The surface this nanobody covers on its target, a DivIVA domain-containing protein from Actinomycetes, is a short, highly charged loop and the helices beside it. Every verdict on binding here, like every structure, comes from computation rather than experiment.

Target sequence: MSQYFQVGKVDLWNPSNRVAELFVRTSEAVAPLVGVPTGIGPMRADDYEIDLDVFVGFVDALVSQYRRSSHPILRSLLEGFLATALVLVDRADRDLPALRADAPLDPRDVSVGADGISPLGDAERLKQLAVAQARAMPR

Starting nanobody, numbered sequentially along its chain: QVQLQESGGGLVQPGGSLRLSCAASGFTDSIVVMRWYRQAPGEEREFVAFIKMLLGTTNYADSVKGRFTISRDNGKNTLYLQMNSLKPEDTAVYFCVARLDNRTESWGQGTQVTVSS

Co-folded model of the target and the binder:
């Protein structure tokens, strides 16, 4: 059984019911970190309608937290949700200003971690994870 | 506002290559998708390729897959279209298009590509 996340007539993602519910519940759990609504509407006929402007604002605020937090556990817990949310933002043809902010590390001194991707909290790491997750996110 | 200027068009023989450039200026941070379209005389505009700025996602029309490559520079101000194995049917005016965050589009003036013996 599957559900849709939609913006108007555009399907962004068609997960299983279980994955859809986890994504929605996770969005609600992390929303207090940034104090703004998620933009994910109630399920109607197996669909979630996304208020795109609200959702992009919510995701951008969380990206800012992810990049600016000194807490590695906070970064780790947010990372999977944010990578999935980035795929939705990309599919909706939107941008996230918080990903364009100045990098905290000198690019000449940055090395990839043991897993071959950028360090936790880095914008490029988040983008790399989003690209990988998109392969498992049917429309 | 965003302004786009195409360059790199010209006359080339079948099997040849060209690289088109599209220089973007103005509020380029508002650009979320960049596309190439083409229009041959008497034809409607045809999608060629796009690149999305957030994740770098690309897509191509079937007629150009494997022959054309869309890319951008690190500064995100210049869009490229590398065109290899050119055919007479690739003859067209090529347009660069930017879709902005407010859902409007900005179009370049086009550059002519002619593939002929």
């Amino acid at each position: 059984m599957s559900q849709y996340f939609q913006v108007g007539k555009v399907d962004l993602w068609n997960p299983s019911n279980r994955v859809a519910e986890l994504f929605v519940r996770t969005s609600e759990a992390v929303a207090p970190l940034v104090g703004v609504p998620t933009g994910i509407g109630p399920m109607r006929a197996d669909d979630y309608e996304i208020d795109l402007d609200v959702f992009v604002g919510f995701v951008d605020a969380l990206v800012s937290q992810y990049r600016r937090s000194s807490h590695p556990i906070l970064r780790s817990l947010l990372e999977g949700f944010l990578a999935t949310a980035l795929v939705l933002v990309d599919r909706a043809d939107r941008d996230l200003p918080a990903l364009r902010a100045d990098a905290p590390l000198d690019p000449r001194d940055v090395s990839v971690g043991a897993d071959g991707i950028s360090p936790l909290g880095d914008a490029e790491r988040l983008k790399q994870l989003a690209v990988a997750q998109a392969r498992a996110m049917p429309r | 506002q965003v302004q786009l200027q195409e360059s790199g068009g010209g006359l080339v023989q079948p099997g040849g290559s060209l690289r088109l450039s599209c220089a973007a200026s103005g509020f380029t941070d508002s650009i979320v998708v960049m596309r190439w379209y083409r229009q041959a005389p008497g034809e409607e505009r045809e999608f060629v390729a796009f690149i999305k700025m957030l994740l770098g996602t690309t897509n191509y029309a079937d007629s150009v897959k494997g022959r054309f490559t869309i890319s951008r520079d690190n500064g995100k101000n210049t869009l490229y279209l590398q065109m290899n194995s050119l055919k007479p049917e690739d003859t067209a005016v090529y347009f660069c298009v930017a879709r902005l965050d407010n859902r409007t589009e900005s179009w370049g003036q086009g550059t002519q590509v002619t593939v002929s013996s």

At the start, the binder's CDR2 lays L54 and L55 against the helices and hydrogen bonds to target D90 through K52 and T57. In CDR1, V32 and V33 rest on the target loop. Salt bridges join binder K52 and R99 to target D93, binder D101 to target R94, and binder D29 to target R100. Each round makes substitutions in the baseline, the best binder so far.

Problem 1. Is the D101->Q variant predicted to outperform the baseline at binding?

Solution. No, they are predicted to perform alike. The neutral glutamine in CDR3 gives up the salt bridge to target R94 and only grazes R94 and D95, so that bridge appears dispensable in this design. The baseline keeps D101.

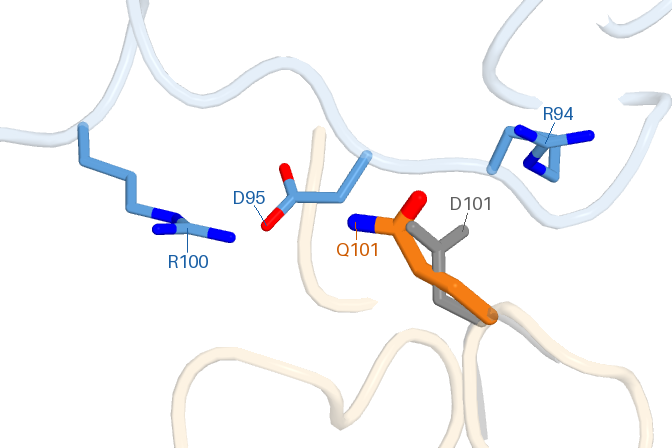
D101->Q near target R94, D95 and R100, with the old side chain gray, the new one orange and target residues blue. These views use one predicted model apiece and draw its polar contacts as dashes; the text follows the consensus of the predictions, so the two can differ.

Problem 2. What effect does D29->S + L54->A + R99->P + D101->F have on recognition of the target?

Solution. Predicted recognition suffers greatly, and the set is dropped. The old residues supply salt bridges to target R100, D93 and R94, plus leucine packing against V89, D90 and L96. The variant cannot be placed reliably, perhaps because so much support goes at once.

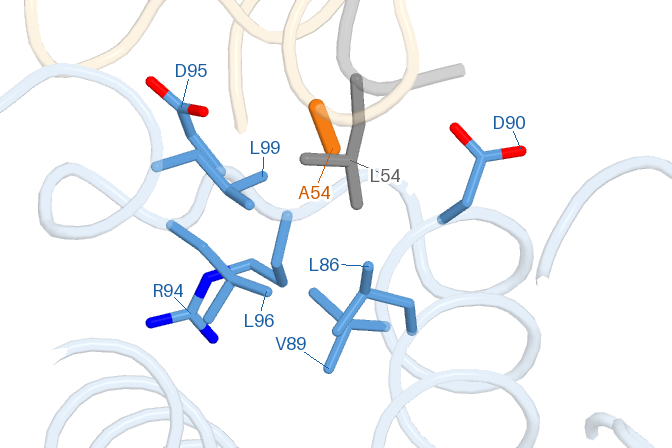
L54->A among target V89, D90, L96 and L99.

Problem 3. Following L55->N, how does the binder compare with the baseline?

Solution. It is expected to bind far worse, so L55 stays. This leucine lies against target L86, D90, K127 and A130, whereas the asparagine variant has no dependable bound structure. A polar amide probably suits neither the nonpolar side chains there nor the hydrocarbon stem of the lysine.

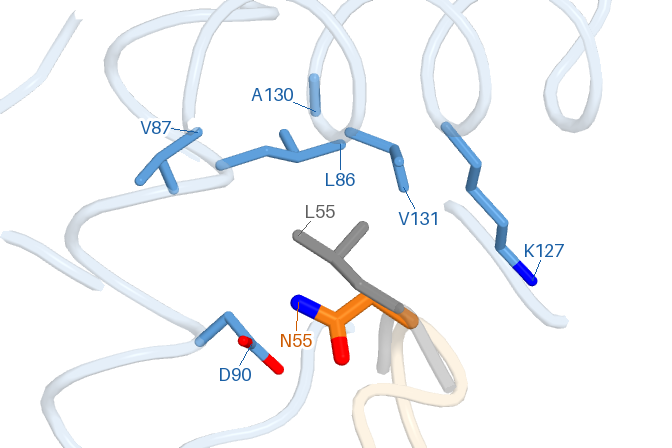
L55->N, laid onto the earlier pose beside target L86, D90, K127 and A130.

Problem 4. Does the L55->K variant retain less predicted affinity than the baseline?

Solution. Yes, its predicted affinity is much lower, and it is discarded. Again no convincing complex forms. Lysine offers a long carbon chain, but it would bring a positive charge into the leucine's patch near target K127. With round 3, this suggests the site needs a nonpolar partner.

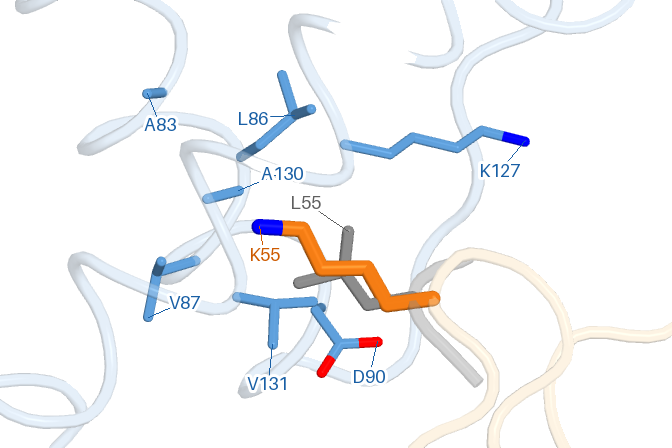
L55->K, superimposed on the earlier pose near target L86, K127, A130 and V131.

Problem 5. In what direction, if any, would D29->K + V33->I + R35->P + L54->T move binding?

Solution. Downward, by prediction, so the baseline holds. Binder K29 still touches target R100, with a backbone hydrogen bond replacing the salt bridge. I33 keeps the valine's contact with target D93, while P35 loses the arginine's faint one. T54 trades leucine packing for hydrogen bonds to target D95 and the R94 backbone. The salt bridges from binder R99 and D101 also vanish, and the new bonds apparently fail to compensate.

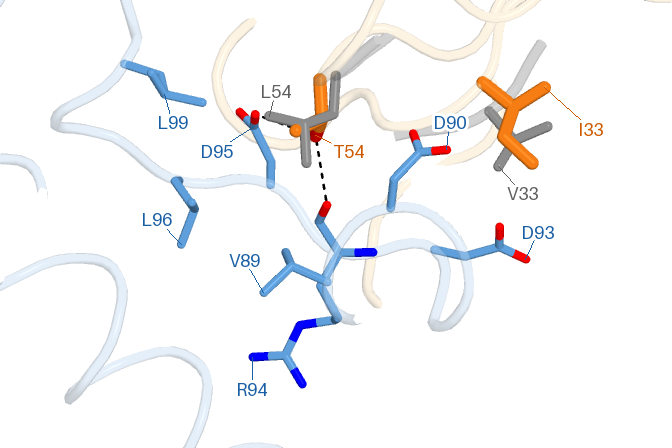
L54->T + V33->I with target V89, D90, D93, R94 and D95.

Problem 6. Should K52->R + L54->V + L55->I + R103->G outperform the baseline?

Solution. No, it is predicted to underperform badly and is set aside. Glycine removes a positive charge near target R94, but the other substitutions reshape the lysine that bridges to target D93 and both helix-facing leucines. Even such conservative swaps may spoil the fit, though no trustworthy structure shows which matters.

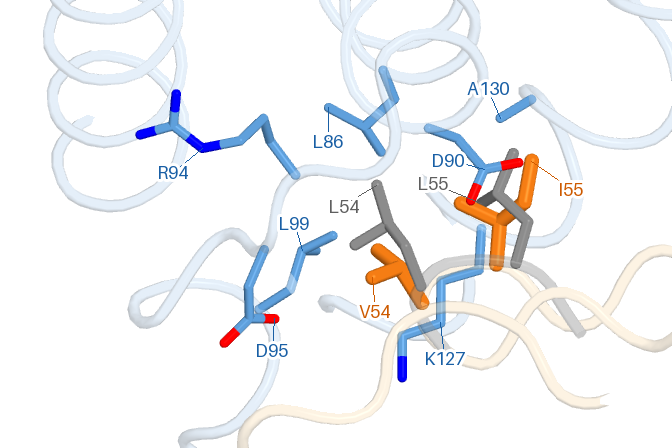
L55->I + L54->V near target L86, D90, L99 and A130.

Problem 7. How does L54->D + L55->W + R99->S + D101->N affect recognition?

Solution. Modelled recognition deteriorates sharply, and nothing is kept. The binder's placement becomes uncertain. Plausibly, aspartate is repelled by target D90 and tryptophan crowds the helices, while CDR3 loses the charges that pair with target D93 and R94.

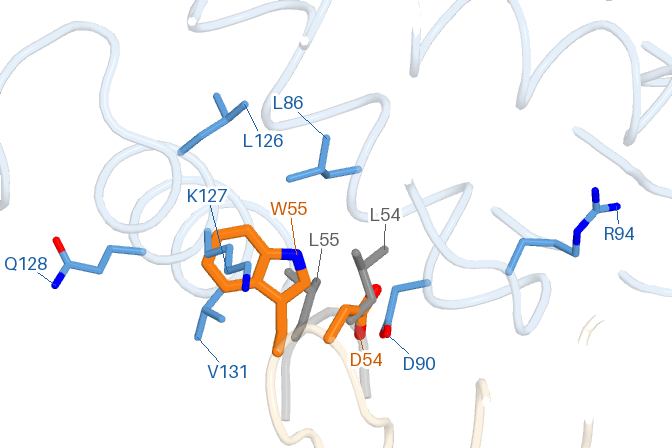
L55->W + L54->D, overlaid on the earlier pose with target L86, D90, R94 and K127.

Problem 8. After D29->S, how does binding compare with the baseline's?

Solution. The variant is predicted to bind better and becomes the baseline. Serine gives up the salt bridge to target R100 and makes no lasting contact itself. However, neighbouring S30 now touches and hydrogen bonds to target D95, and binder L54 reaches target L99, although K52 loses its bond to the target D90 backbone. Releasing the bridge may let CDR1 settle more comfortably against the loop.

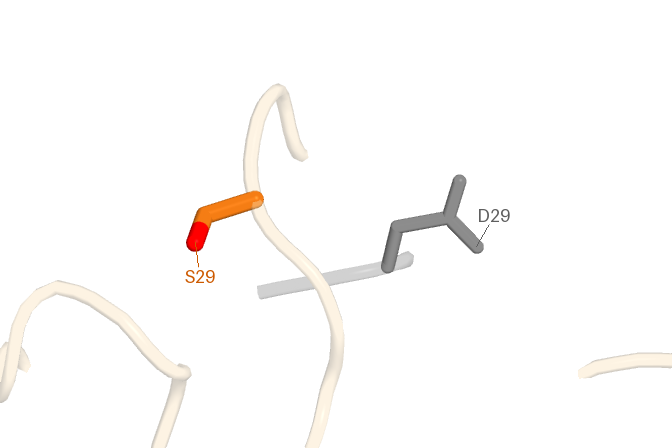
D29->S, with the old binder laid onto the new pose and no target residue close enough to draw.

Problem 9. Does V33->H + L54->M + L55->F + D101->Y leave less computed affinity than the baseline has?

Solution. Yes, far less by prediction, and the baseline is unchanged. Aromatic rings replace the valine on target D93, the leucine by L86 and A130, and the aspartate that now grips R94 and D95; methionine replaces the other leucine. No reliable complex emerges, and added bulk is one possible cause.

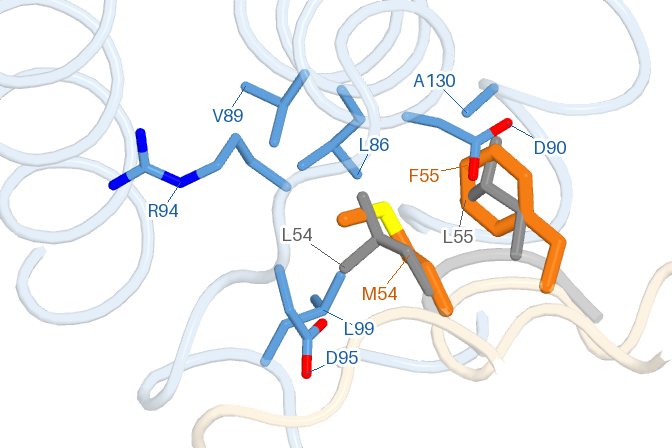
L54->M + L55->F beside target L86, V89, D90 and A130.

Problem 10. Which way, if any, does V32->Q + L55->M + R99->Y + D101->H shift binding?

Solution. Steeply downward in the prediction, so the set is rejected. Binder V32 spans target D93, R94 and D95, and D101 holds the same loop, while R99 now only brushes it. Disturbing these along with L55 may loosen the hold on loop and helices together, but the modelled complex is too uncertain to confirm that.

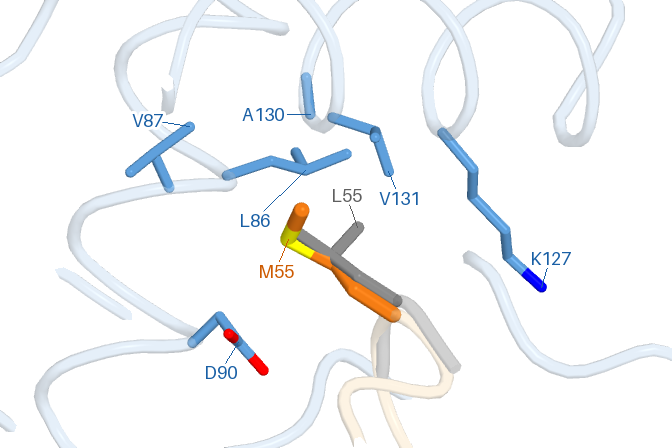
L55->M among target L86, D90, K127 and A130.

Problem 11. Is K52->L + L54->I + L55->I + R99->V expected to beat the baseline?

Solution. No, its predicted binding falls far short, and it is not adopted. No clear docking position is found. Binder R99 has little contact to lose, but leucine cannot reproduce the K52 salt bridge to target D93. The isoleucines also branch nearer the backbone than leucines do, which may hinder packing against the helices.

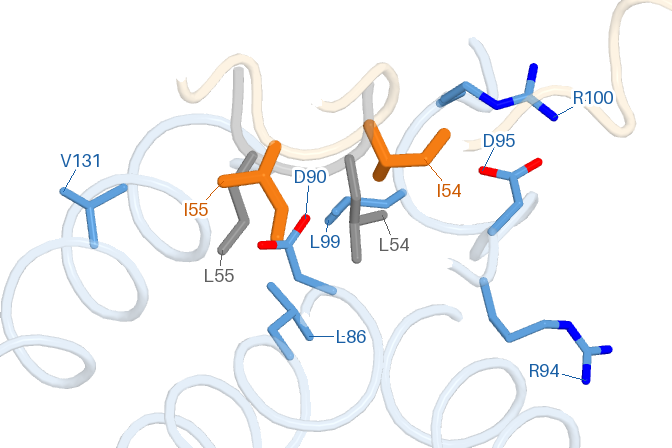
L54->I + L55->I, placed on the earlier pose near target L86, D90, L99 and V131.

Problem 12. What does D101->R do to recognition of the target?

Solution. Predicted recognition suffers heavily, so D101 remains. Arginine forms a salt bridge with target D95 instead of R94, but sits near the like charge of target R100, and binder S30 loses its hold on D95. Binder R35 gains a bridge to target D93 and K52 regains its backbone bond, yet repulsion and the lost S30 contact seem to outweigh these gains.

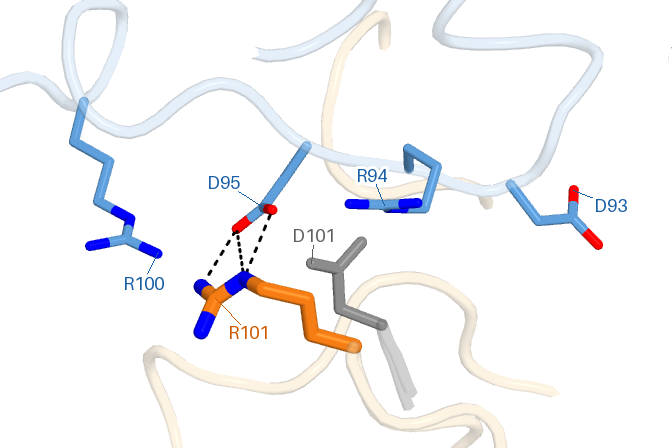
D101->R with target D93, R94, D95 and R100.

Problem 13. With T28->V, how does the binder stand against the baseline?

Solution. It is computed to bind worse, and T28 is retained. Neither side chain at this CDR1 position steadily touches the target, so the effect is presumably indirect. Binder S30 lets go of target D95, and D101 stops packing against target R94, although K52 recovers its bond to the target D90 backbone.

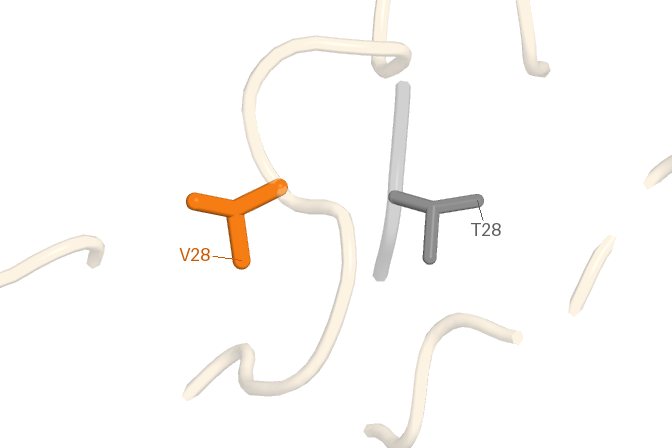
T28->V, with the old binder overlaid on the new pose and no target residue within drawing range.

Problem 14. Is the V33->A variant expected to retain less affinity than the baseline?

Solution. Yes, predicted affinity drops a long way, and V33 stays. Alanine no longer reaches target D93, and binder S30 and V32 both lose contact with target D95. The valine may act as a prop that positions CDR1 along the loop.

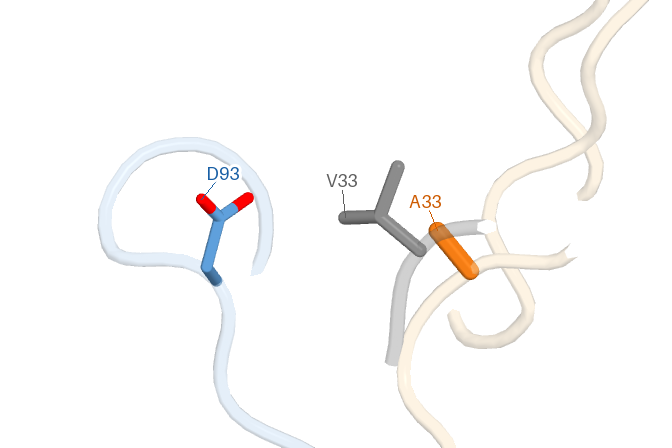
V33->A beside target D93.

Problem 15. In what direction, if any, does M53->N + T58->I + R99->L + N102->D move binding?

Solution. Upward, as modelled, and all four substitutions enter the baseline. Binder L99 packs against target D93, which the arginine only skims. N53 lightly touches target D95 and R100, where methionine has no stable contact, and K52 bonds to the target D90 backbone again. Binder positions 58 and 102 make no steady contact before or after. Closer packing may explain the gain, but no substitution is tested alone.

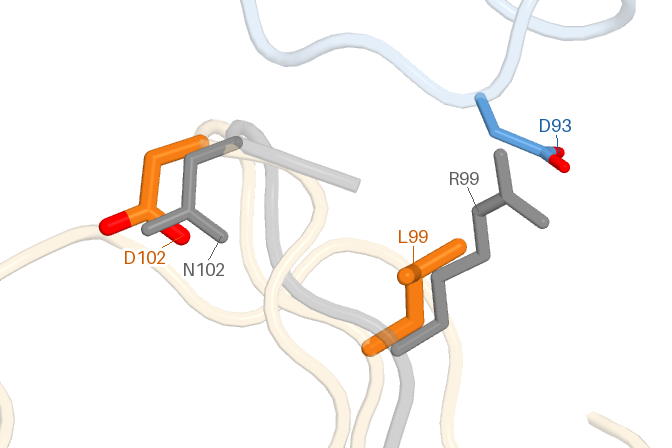
R99->L + N102->D, shown with target D93.

Problem 16. Does R35->K + L54->W + L55->F + T57->D outperform the baseline in predicted binding?

Solution. No, it is predicted to do far worse, and the baseline stands. The variant has no credible bound arrangement. Binder R35 scarcely meets target D93, so likelier causes are large rings crowding the leucine sites and an aspartate facing acidic target D90, where T57 offers a hydrogen bond.

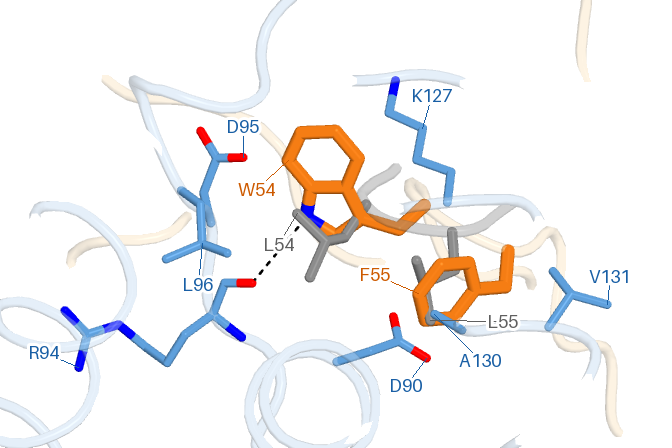
L54->W + L55->F near target D90, L96, K127 and A130.

The best design overall is that of round 15, carrying D29->S + M53->N + T58->I + R99->L + N102->D. It is predicted to bind far better than the starting nanobody, with a confidently modelled interface.

Final sequence: QVQLQESGGGLVQPGGSLRLSCAASGFTSSIVVMRWYRQAPGEEREFVAFIKNLLGTINYADSVKGRFTISRDNGKNTLYLQMNSLKPEDTAVYFCVALLDDRTESWGQGTQVTVSS

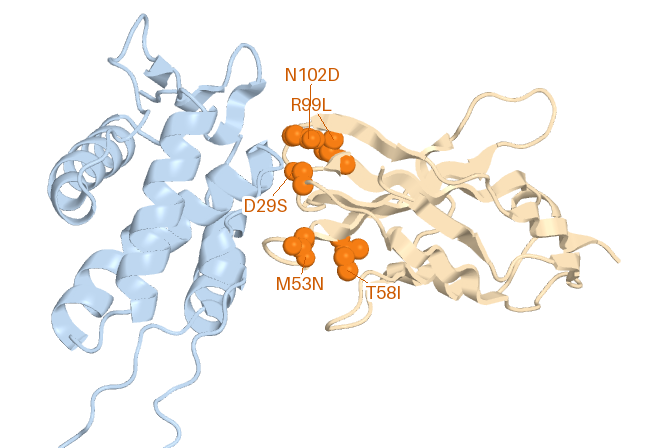
The whole final complex, with the target pale blue, the binder pale orange and side chains that differ from the start as orange spheres.

Against the target's helices, the predictions favor leucines at binder positions 54 and 55, covering target L86, V89, L96, L99 and A130. The evidence is most direct for L55, since L54 changes only alongside other positions. Nearby, the favored designs keep K52 to pair with target D93 and T57 to hydrogen bond to target D90.

Along the target's loop, they favor compact nonpolar side chains at binder positions 32 and 33, with leucine at 99 as part of a group. Serine is preferred to aspartate at 29, apparently freeing S30 to bond to target D95. Aspartate at 101 engages target R94 and D95, though glutamine does about as well in the starting design.

The predictions argue against asparagine or lysine at binder position 55, arginine at 101, alanine at 33 and valine at 28, and every set that replaces both CDR2 leucines fares poorly. On this charged surface, they appear to reward a close fit more than additional salt bridges.